# Mutating a nanobody against ribosome-binding factor A

Target, ribosome-binding factor A from Chloroflexus aurantiacus: MAKHRLQQVADTMQRVLGDVIQKELKDPRVGFATVTGVEVSADLQHAKVRISVMGSPEEREAAMAALQRARGFLRKRVAEEMSYMRFVPELHLIQDTSLDYTMHMDEVFRAIQHERLVNPPKLDDEQ

Starting nanobody, numbered sequentially rather than by an antibody scheme: EVQLVESGGGVVQPGGSLRLSCVASRIPLRDNPVAWYRQTPGNQRDWLATINPWGDTAYADSVKGRFTVSRDNAKNTVYLQMNSLRPEDTALYYCRDRSSSYWGQGTLVTVSS

Here is the predicted structure of the unmutated complex.
Amino acid sequence: MAKHRLQQVADTMQRVLGDVIQKELKDPRVGFATVTGVEVSADLQHAKVRISVMGSPEEREAAMAALQRARGFLRKRVAEEMSYMRFVPELHLIQDTSLDYTMHMDEVFRAIQHERLVNPPKLDDEQ
Amino acid sequence: EVQLVESGGGVVQPGGSLRLSCVASRIPLRDNPVAWYRQTPGNQRDWLATINPWGDTAYADSVKGRFTVSRDNAKNTVYLQMNSLRPEDTALYYCRDRSSSYWGQGTLVTVSS
Repeated sequence: MAKHRLQQVADTMQRVLGDVIQKELKDPRVGFATVTGVEVSADLQHAKVRISVMGSPEEREAAMAALQRARGFLRKRVAEEMSYMRFVPELHLIQDTSLDYTMHMDEVFRAIQHERLVNPPKLDDEQ
Repeated sequence: EVQLVESGGGVVQPGGSLRLSCVASRIPLRDNPVAWYRQTPGNQRDWLATINPWGDTAYADSVKGRFTVSRDNAKNTVYLQMNSLRPEDTALYYCRDRSSSYWGQGTLVTVSS
């Protein structure tokens, strides 16, 4: 069993899925999704697809739901691009949350500034 | 480096309208999805609307029917048209494209009676 070939399959799938998500899925909810990794099982029957979505929790939830609904289309496109393979792995889409901490710290800083901007001293009672 | 600049905020009365602009200085926005967000004091940043390169749009339920996102590729600009504004729309508004790693300064919208 060639470990080198398994990694080549995973790398190709990552590129194909990334391109399809960005260039062919016209659902605007998936536009900020990025395929961050693909792991293919040794028997080539299953592929774990890690997806990072930049944005709010609502945006991330909407993107993952849209991608899950499009899973059949994604698998079809992989099959077409990798037609030299006799079978196409079943896709298991999972959310990659490894970048959330950095974005959270920026949001805390901006919230402090925002509060100072939108809550100026009220003078209504003294007009 | 990608720099997005929000503008068009201001003070309006309830029921009023504003159009916000999102301009990029270094890359064409025509090939990138662009999204609008807002943030109120003590809250997380809320997603509002997205427009993709094909012009398809999606909206959060809270603004659907009142806000419209659009794109003018000749001006490298994405707009957020906000109609029927309410006091609860008071917030700092941000845009972001796919390549952005950080938030901009935002543009302040104040809706007060």

All structures and binding outcomes here are computed predictions, not experimental measurements.

## P33V and R96T

In the nanobody, P33 of CDR1 rests against target G31 and F32, and R96 of CDR3 against target M54. With both mutations in place, the target is predicted to be engaged worse than by the starting parent sequence. The design has no reliable pose, and neither mutation can be blamed alone.

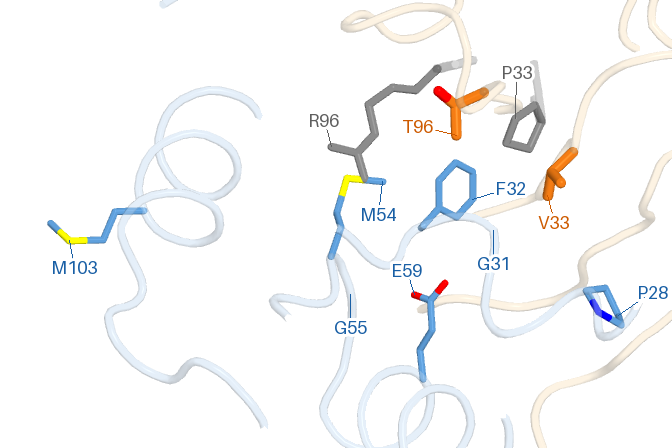
P33V and R96T near target G31, F32 and M54, with old side chains gray, new ones orange and target residues blue. These views use one predicted model apiece and draw its polar contacts as dashes; the description keeps to bonds found in a majority of the models.

## V34T

V34 in CDR1 only grazes target F32. By the model's reckoning, V34T binds about as well as the parent sequence, which is retained. T34 makes no lasting contact, while the pose shifts and nanobody R98 reaches target F32. Threonine's resemblance to valine in shape may explain the tolerance.

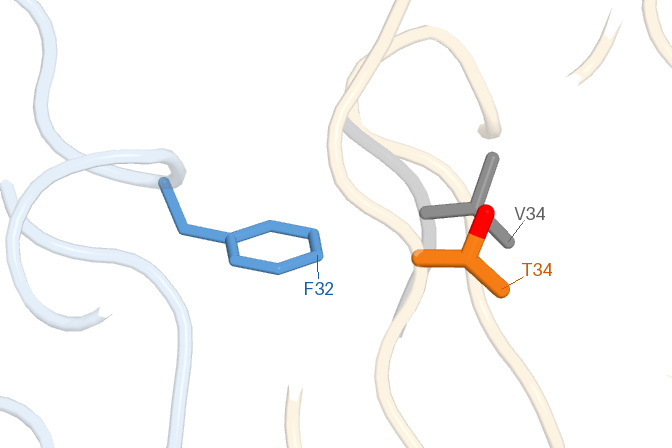
V34T beside target F32.

## V34P

The same valine, at the edge of target F32, becomes proline. The predicted effect on binding is strongly detrimental, and no dependable pose emerges. Proline restricts the backbone and lacks an amide hydrogen, so it may distort the stretch that presents nanobody P33 and A35 to the target.

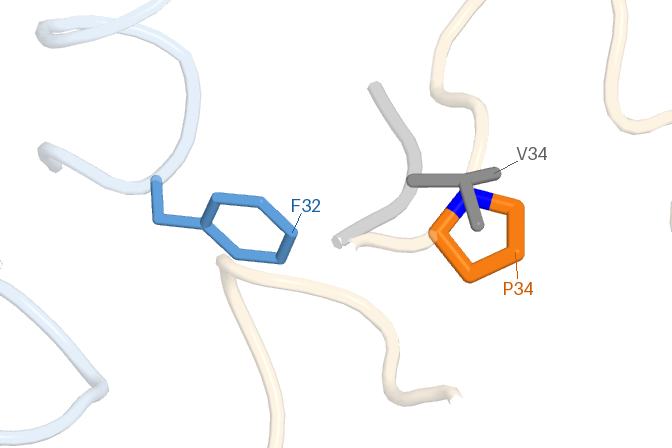
V34P laid onto the parent's pose, near target F32.

## N52T

N52 in CDR2 hydrogen-bonds to the backbone of target K26 and lies against target P28. With N52T in place, modelled engagement is far worse than for the parent sequence. The pose is uncertain, but threonine plausibly cannot reproduce the bond made by asparagine's amide.

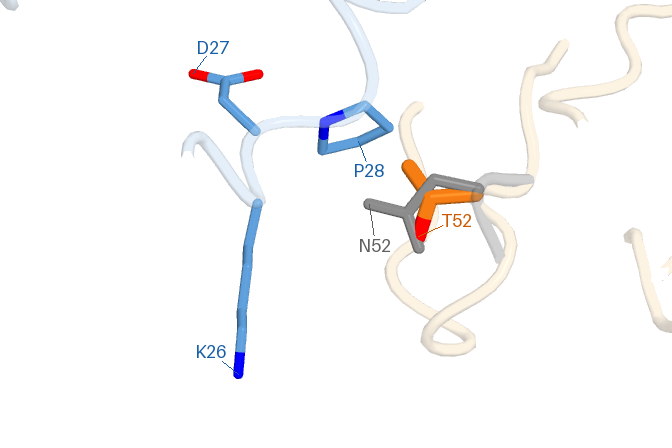
N52T laid onto the parent's pose, near target K26, D27 and P28.

## P53Q and T57V

In CDR2, P53 has no consistent target contact and T57 brushes target P28. The model rates this design a stronger binder, and it becomes the parent sequence. Q53 hydrogen-bonds to the backbone of target Q22, V57 remains marginal, and nanobody T50 gains contact with target F32. The new bond is a likely contributor, though the mutations are not tested separately.

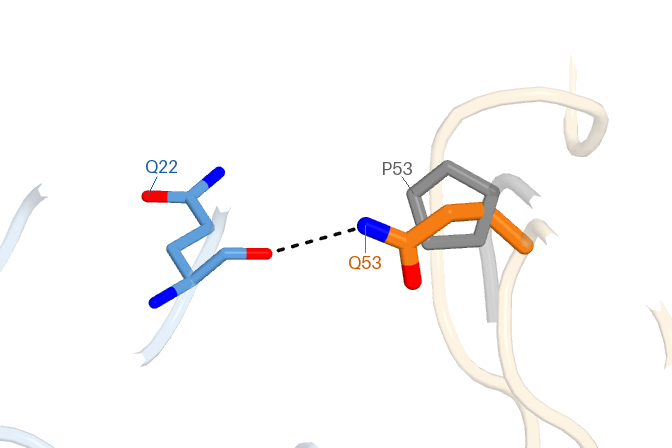
P53Q beside target Q22.

## T50Y

T50 in CDR2 now sits against target F32. The computed effect of T50Y on binding is strongly detrimental. The nanobody cannot be placed with confidence, perhaps because an aromatic ring needs more room than this site offers.

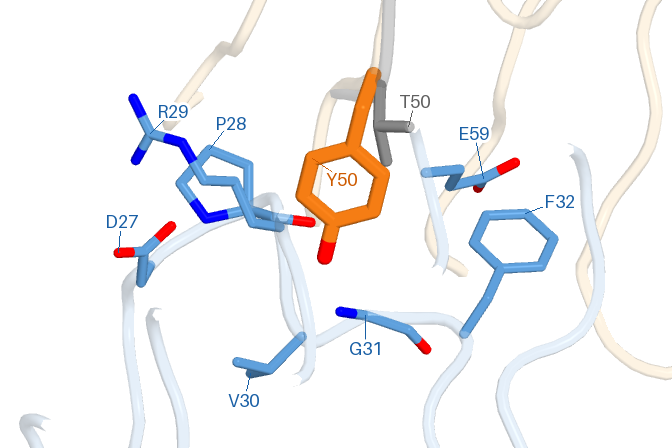
T50Y laid onto the parent's pose, with target residues including P28, F32 and E59.

## A58L

A58 in CDR2 touches target P28 and R29. With leucine here, the target is predicted to be engaged far worse than by the parent sequence. No trustworthy pose results; leucine may extend too far for the space beside these residues.

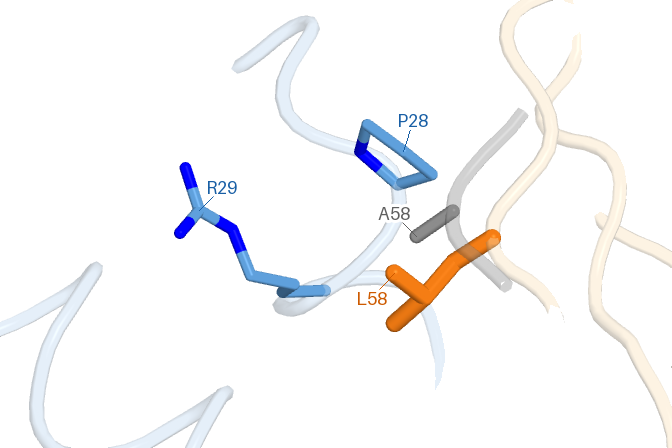
A58L beside target P28 and R29.

## R96M

Nanobody R96, which leans on target M54, now changes alone. By the model's reckoning, R96M is a weaker binder than the parent sequence. M96 only skims target F32 and M54, and in the shifted pose framework L92 loses target L117. A hydrophobic chain apparently does not substitute for arginine's reach or charge.

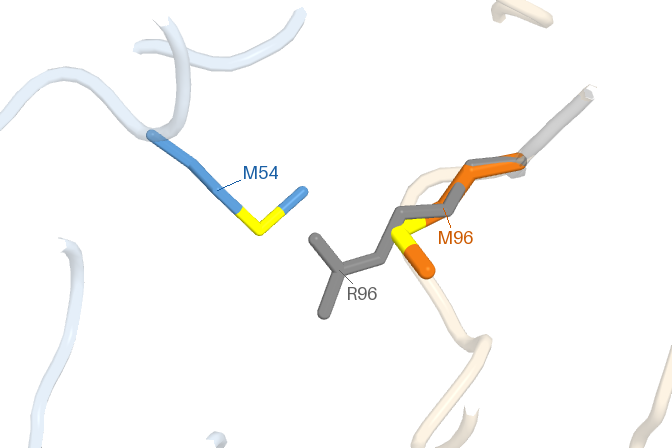
R96M near target M54, with the parent laid onto the new pose.

## D56N

D56 in CDR2 lies against target P28. The predicted effect of D56N is favorable, and it joins the parent sequence. N56 keeps that contact and adds a hydrogen bond to the backbone of target K26, although the pose shifts and nanobody L92 loses target L117. Unlike aspartate, asparagine can donate a hydrogen bond to a backbone carbonyl, which probably explains the gain.

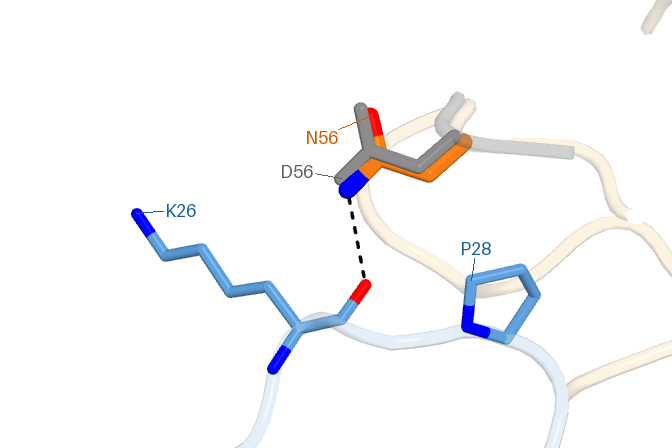
D56N beside target K26 and P28.

## N52P

Proline replaces nanobody N52, which also bonds to the target's K26 backbone and touches its P28. With N52P in place, predicted engagement falls far below that of the parent sequence. There is no reliable pose. Like threonine, proline removes the side-chain amide, and it may also bend CDR2.

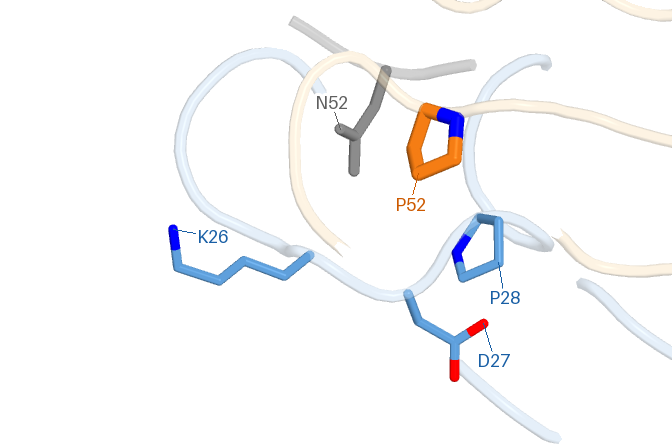
N52P near target K26, D27 and P28.

## D97S

D97 in CDR3 makes only glancing contact with target F32 and M54. The model rates D97S a weaker binder than the parent sequence. The pose shifts, and S97 grazes only target F32. Such faint contacts do not readily explain the loss.

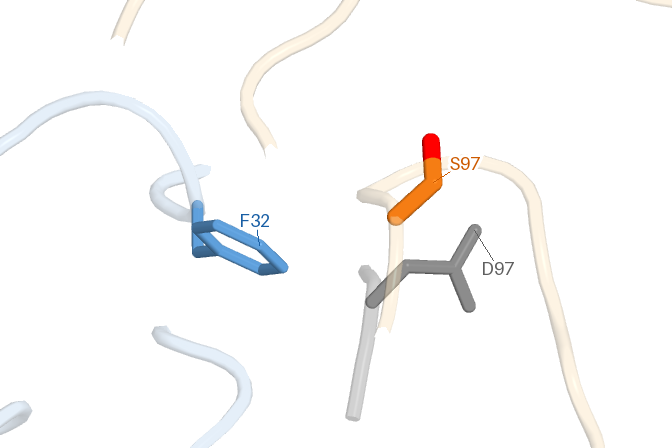
D97S beside target F32.

## W54D and N56D

In CDR2, W54 spreads over target K23, E24, L25 and K26, while N56 bonds to the target's K26 backbone and touches its P28. The computed effect of two aspartates is strongly detrimental, leaving the pose unresolved. N56D undoes an earlier gain, and losing tryptophan's broad surface probably adds to the cost, despite the nearby target lysines.

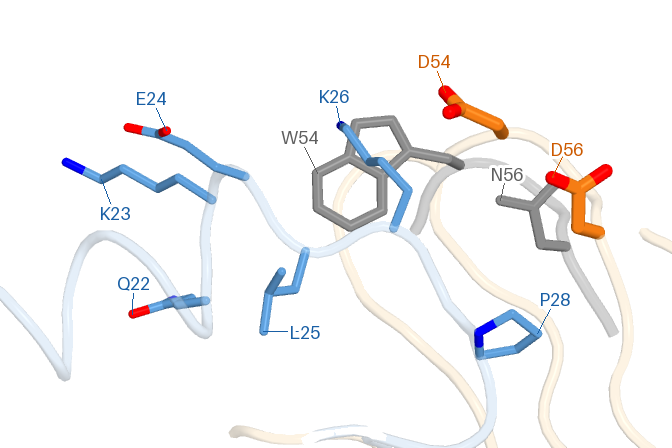
W54D and N56D beside target Q22 through K26 and P28.

## D97L

Nanobody D97, on the fringe of target F32 and M54, becomes leucine. This design is predicted to engage the target far worse than the parent sequence. L97 just brushes target F32, and the shifted pose separates nanobody R96 from target M54. Since serine also does worse, aspartate may help hold CDR3 in shape.

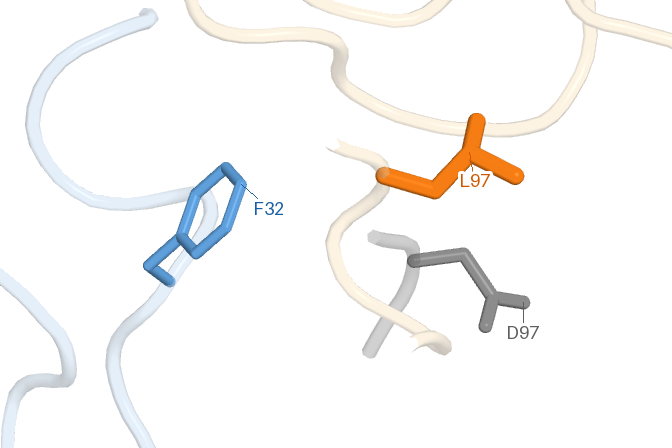
D97L beside target F32.

## T50W

Tryptophan replaces nanobody T50 against target F32. By the model's reckoning, this design is a far weaker binder than the parent sequence. As with tyrosine, no convincing pose appears, again suggesting too little space for a ring.

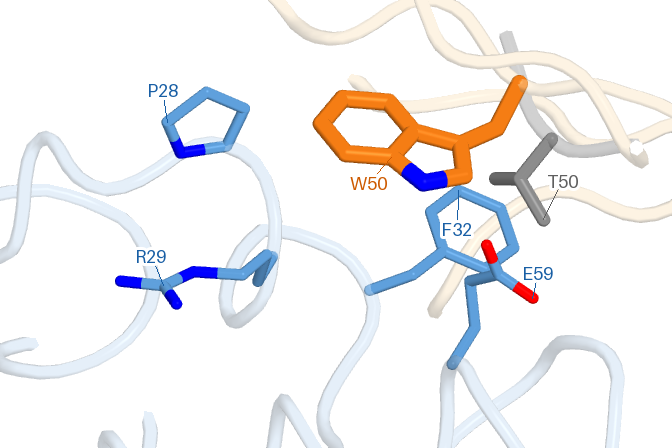
T50W near target P28, R29, F32 and E59.

## W54S and R96F

Nanobody W54 covers target K23 through K26, and nanobody R96 meets target M54. The predicted effect of mutating both is strongly detrimental. With no dependable pose, lost tryptophan packing is a plausible cause, but its share cannot be separated from that of R96F.

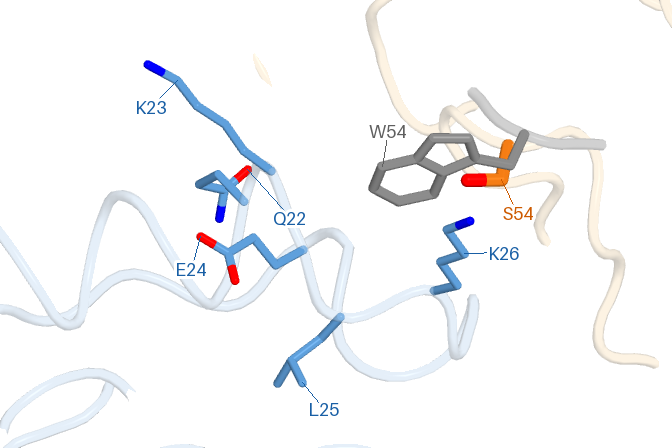
W54S laid onto the parent's pose, beside target Q22 through K26.

## Y102R

Y102 in CDR3 has no persistent target contact. With Y102R in place, modelled engagement is about equal to that of the parent sequence, and the mutation is not kept. R102 also finds no stable partner, though the pose shifts and nanobody T50 gains target P28. This side chain seems to matter little at this stage.

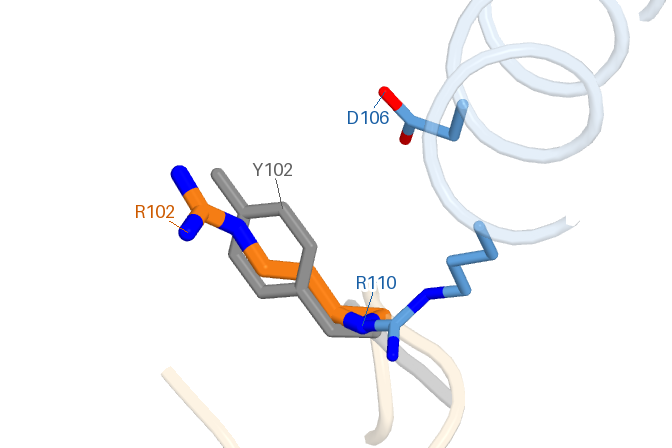
Y102R near target D106 and R110.

## V34H and R96F

Nanobody V34 grazes target F32, and nanobody R96 rests on target M54. The model rates the double mutant a weaker binder than the parent sequence. In a shifted pose, H34 has no regular contact, F96 lies against target F32 and M54, and nanobody R98 also reaches target M54. The added contacts do not explain the decline, which could stem from either mutation.

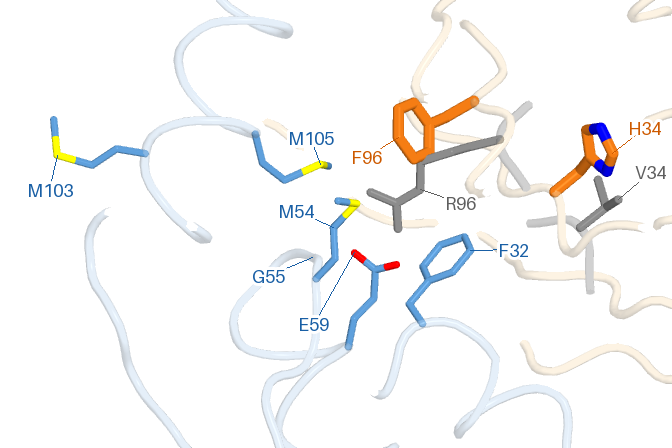
V34H and R96F with target residues including F32 and M54.

## R98E and Y102P

In CDR3, R98 touches target Q22 and hydrogen-bonds to the backbone of target G31, while Y102 has no regular partner. The computed effect of the pair is strongly detrimental. The nanobody adopts a different pose, with E98 against target T34, S52, M54 and L99 and hydrogen-bonded to that serine; P102 has no lasting contact. Losing arginine's backbone bond, constraining the chain with proline, or both may be responsible.

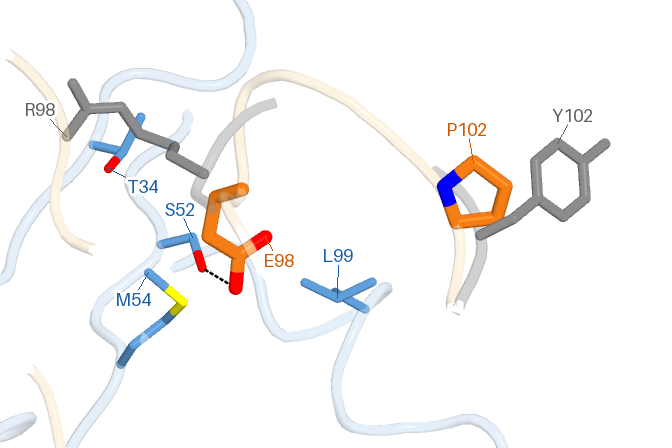
R98E and Y102P with target T34, S52, M54 and L99, the parent laid onto the new pose.

## A58V

Nanobody A58, against target P28 and R29, becomes valine. With A58V in place, the target is predicted to be engaged better than by the parent sequence, and the mutation is kept. The pose shifts, but V58 touches the same residues. Its compact branch probably fills space that alanine leaves open, without leucine's extra length.

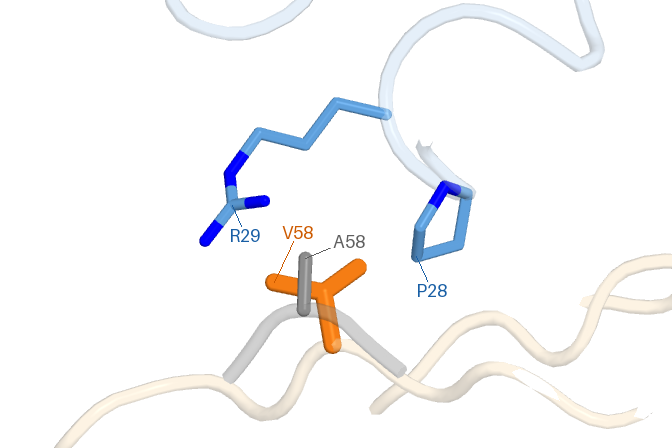
A58V beside target P28 and R29.

## P53Q, D56N, T57V and A58V together

The best design carries these four CDR2 mutations. It is predicted to bind far better than the starting nanobody, with a confidently modelled interface.

Its sequence: EVQLVESGGGVVQPGGSLRLSCVASRIPLRDNPVAWYRQTPGNQRDWLATINQWGNVVYADSVKGRFTVSRDNAKNTVYLQMNSLRPEDTALYYCRDRSSSYWGQGTLVTVSS

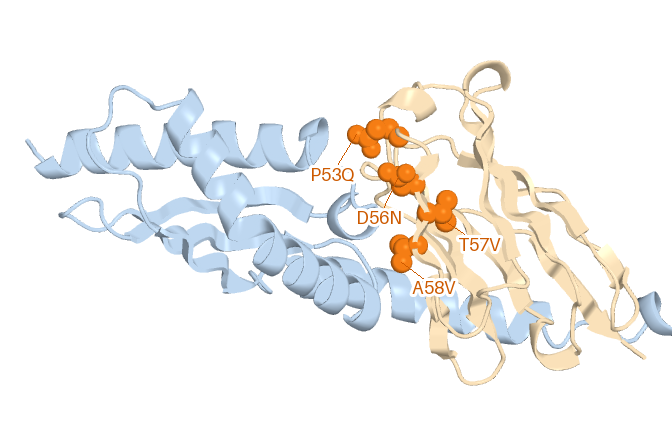
The whole final complex, with the target pale blue, the nanobody pale orange and the mutated side chains as orange spheres.

## What this target wants from a binder

The predictions favor a CDR2 that combines hydrogen bonds to the target backbone with close packing. The amides of nanobody N52 and N56 bond to target K26, and that of Q53, introduced together with V57, to target Q22. Nanobody W54 supplies a broad aromatic surface against target K23, L25 and K26, while a compact valine at position 58 suits target P28 and R29.

Around target G31 and F32, the favored design keeps small side chains at nanobody P33, A35 and T50. In CDR3 it retains R96 against target M54, R98 bonded to the target G31 backbone, and D97 despite its sparse contacts, while Y102 now touches target D106. The framework also takes part: Y37 and W47 meet target E59, and Q39, T40, P41, L92 and W103 line the target helix from R110 to V118.

The predictions argue against aromatic rings at nanobody position 50, leucine at 58, proline at 34, aspartate at 56, and the replacements tried for N52, R96 and D97. Changing W54 or R98 also looks risky, though that evidence comes only from paired mutations.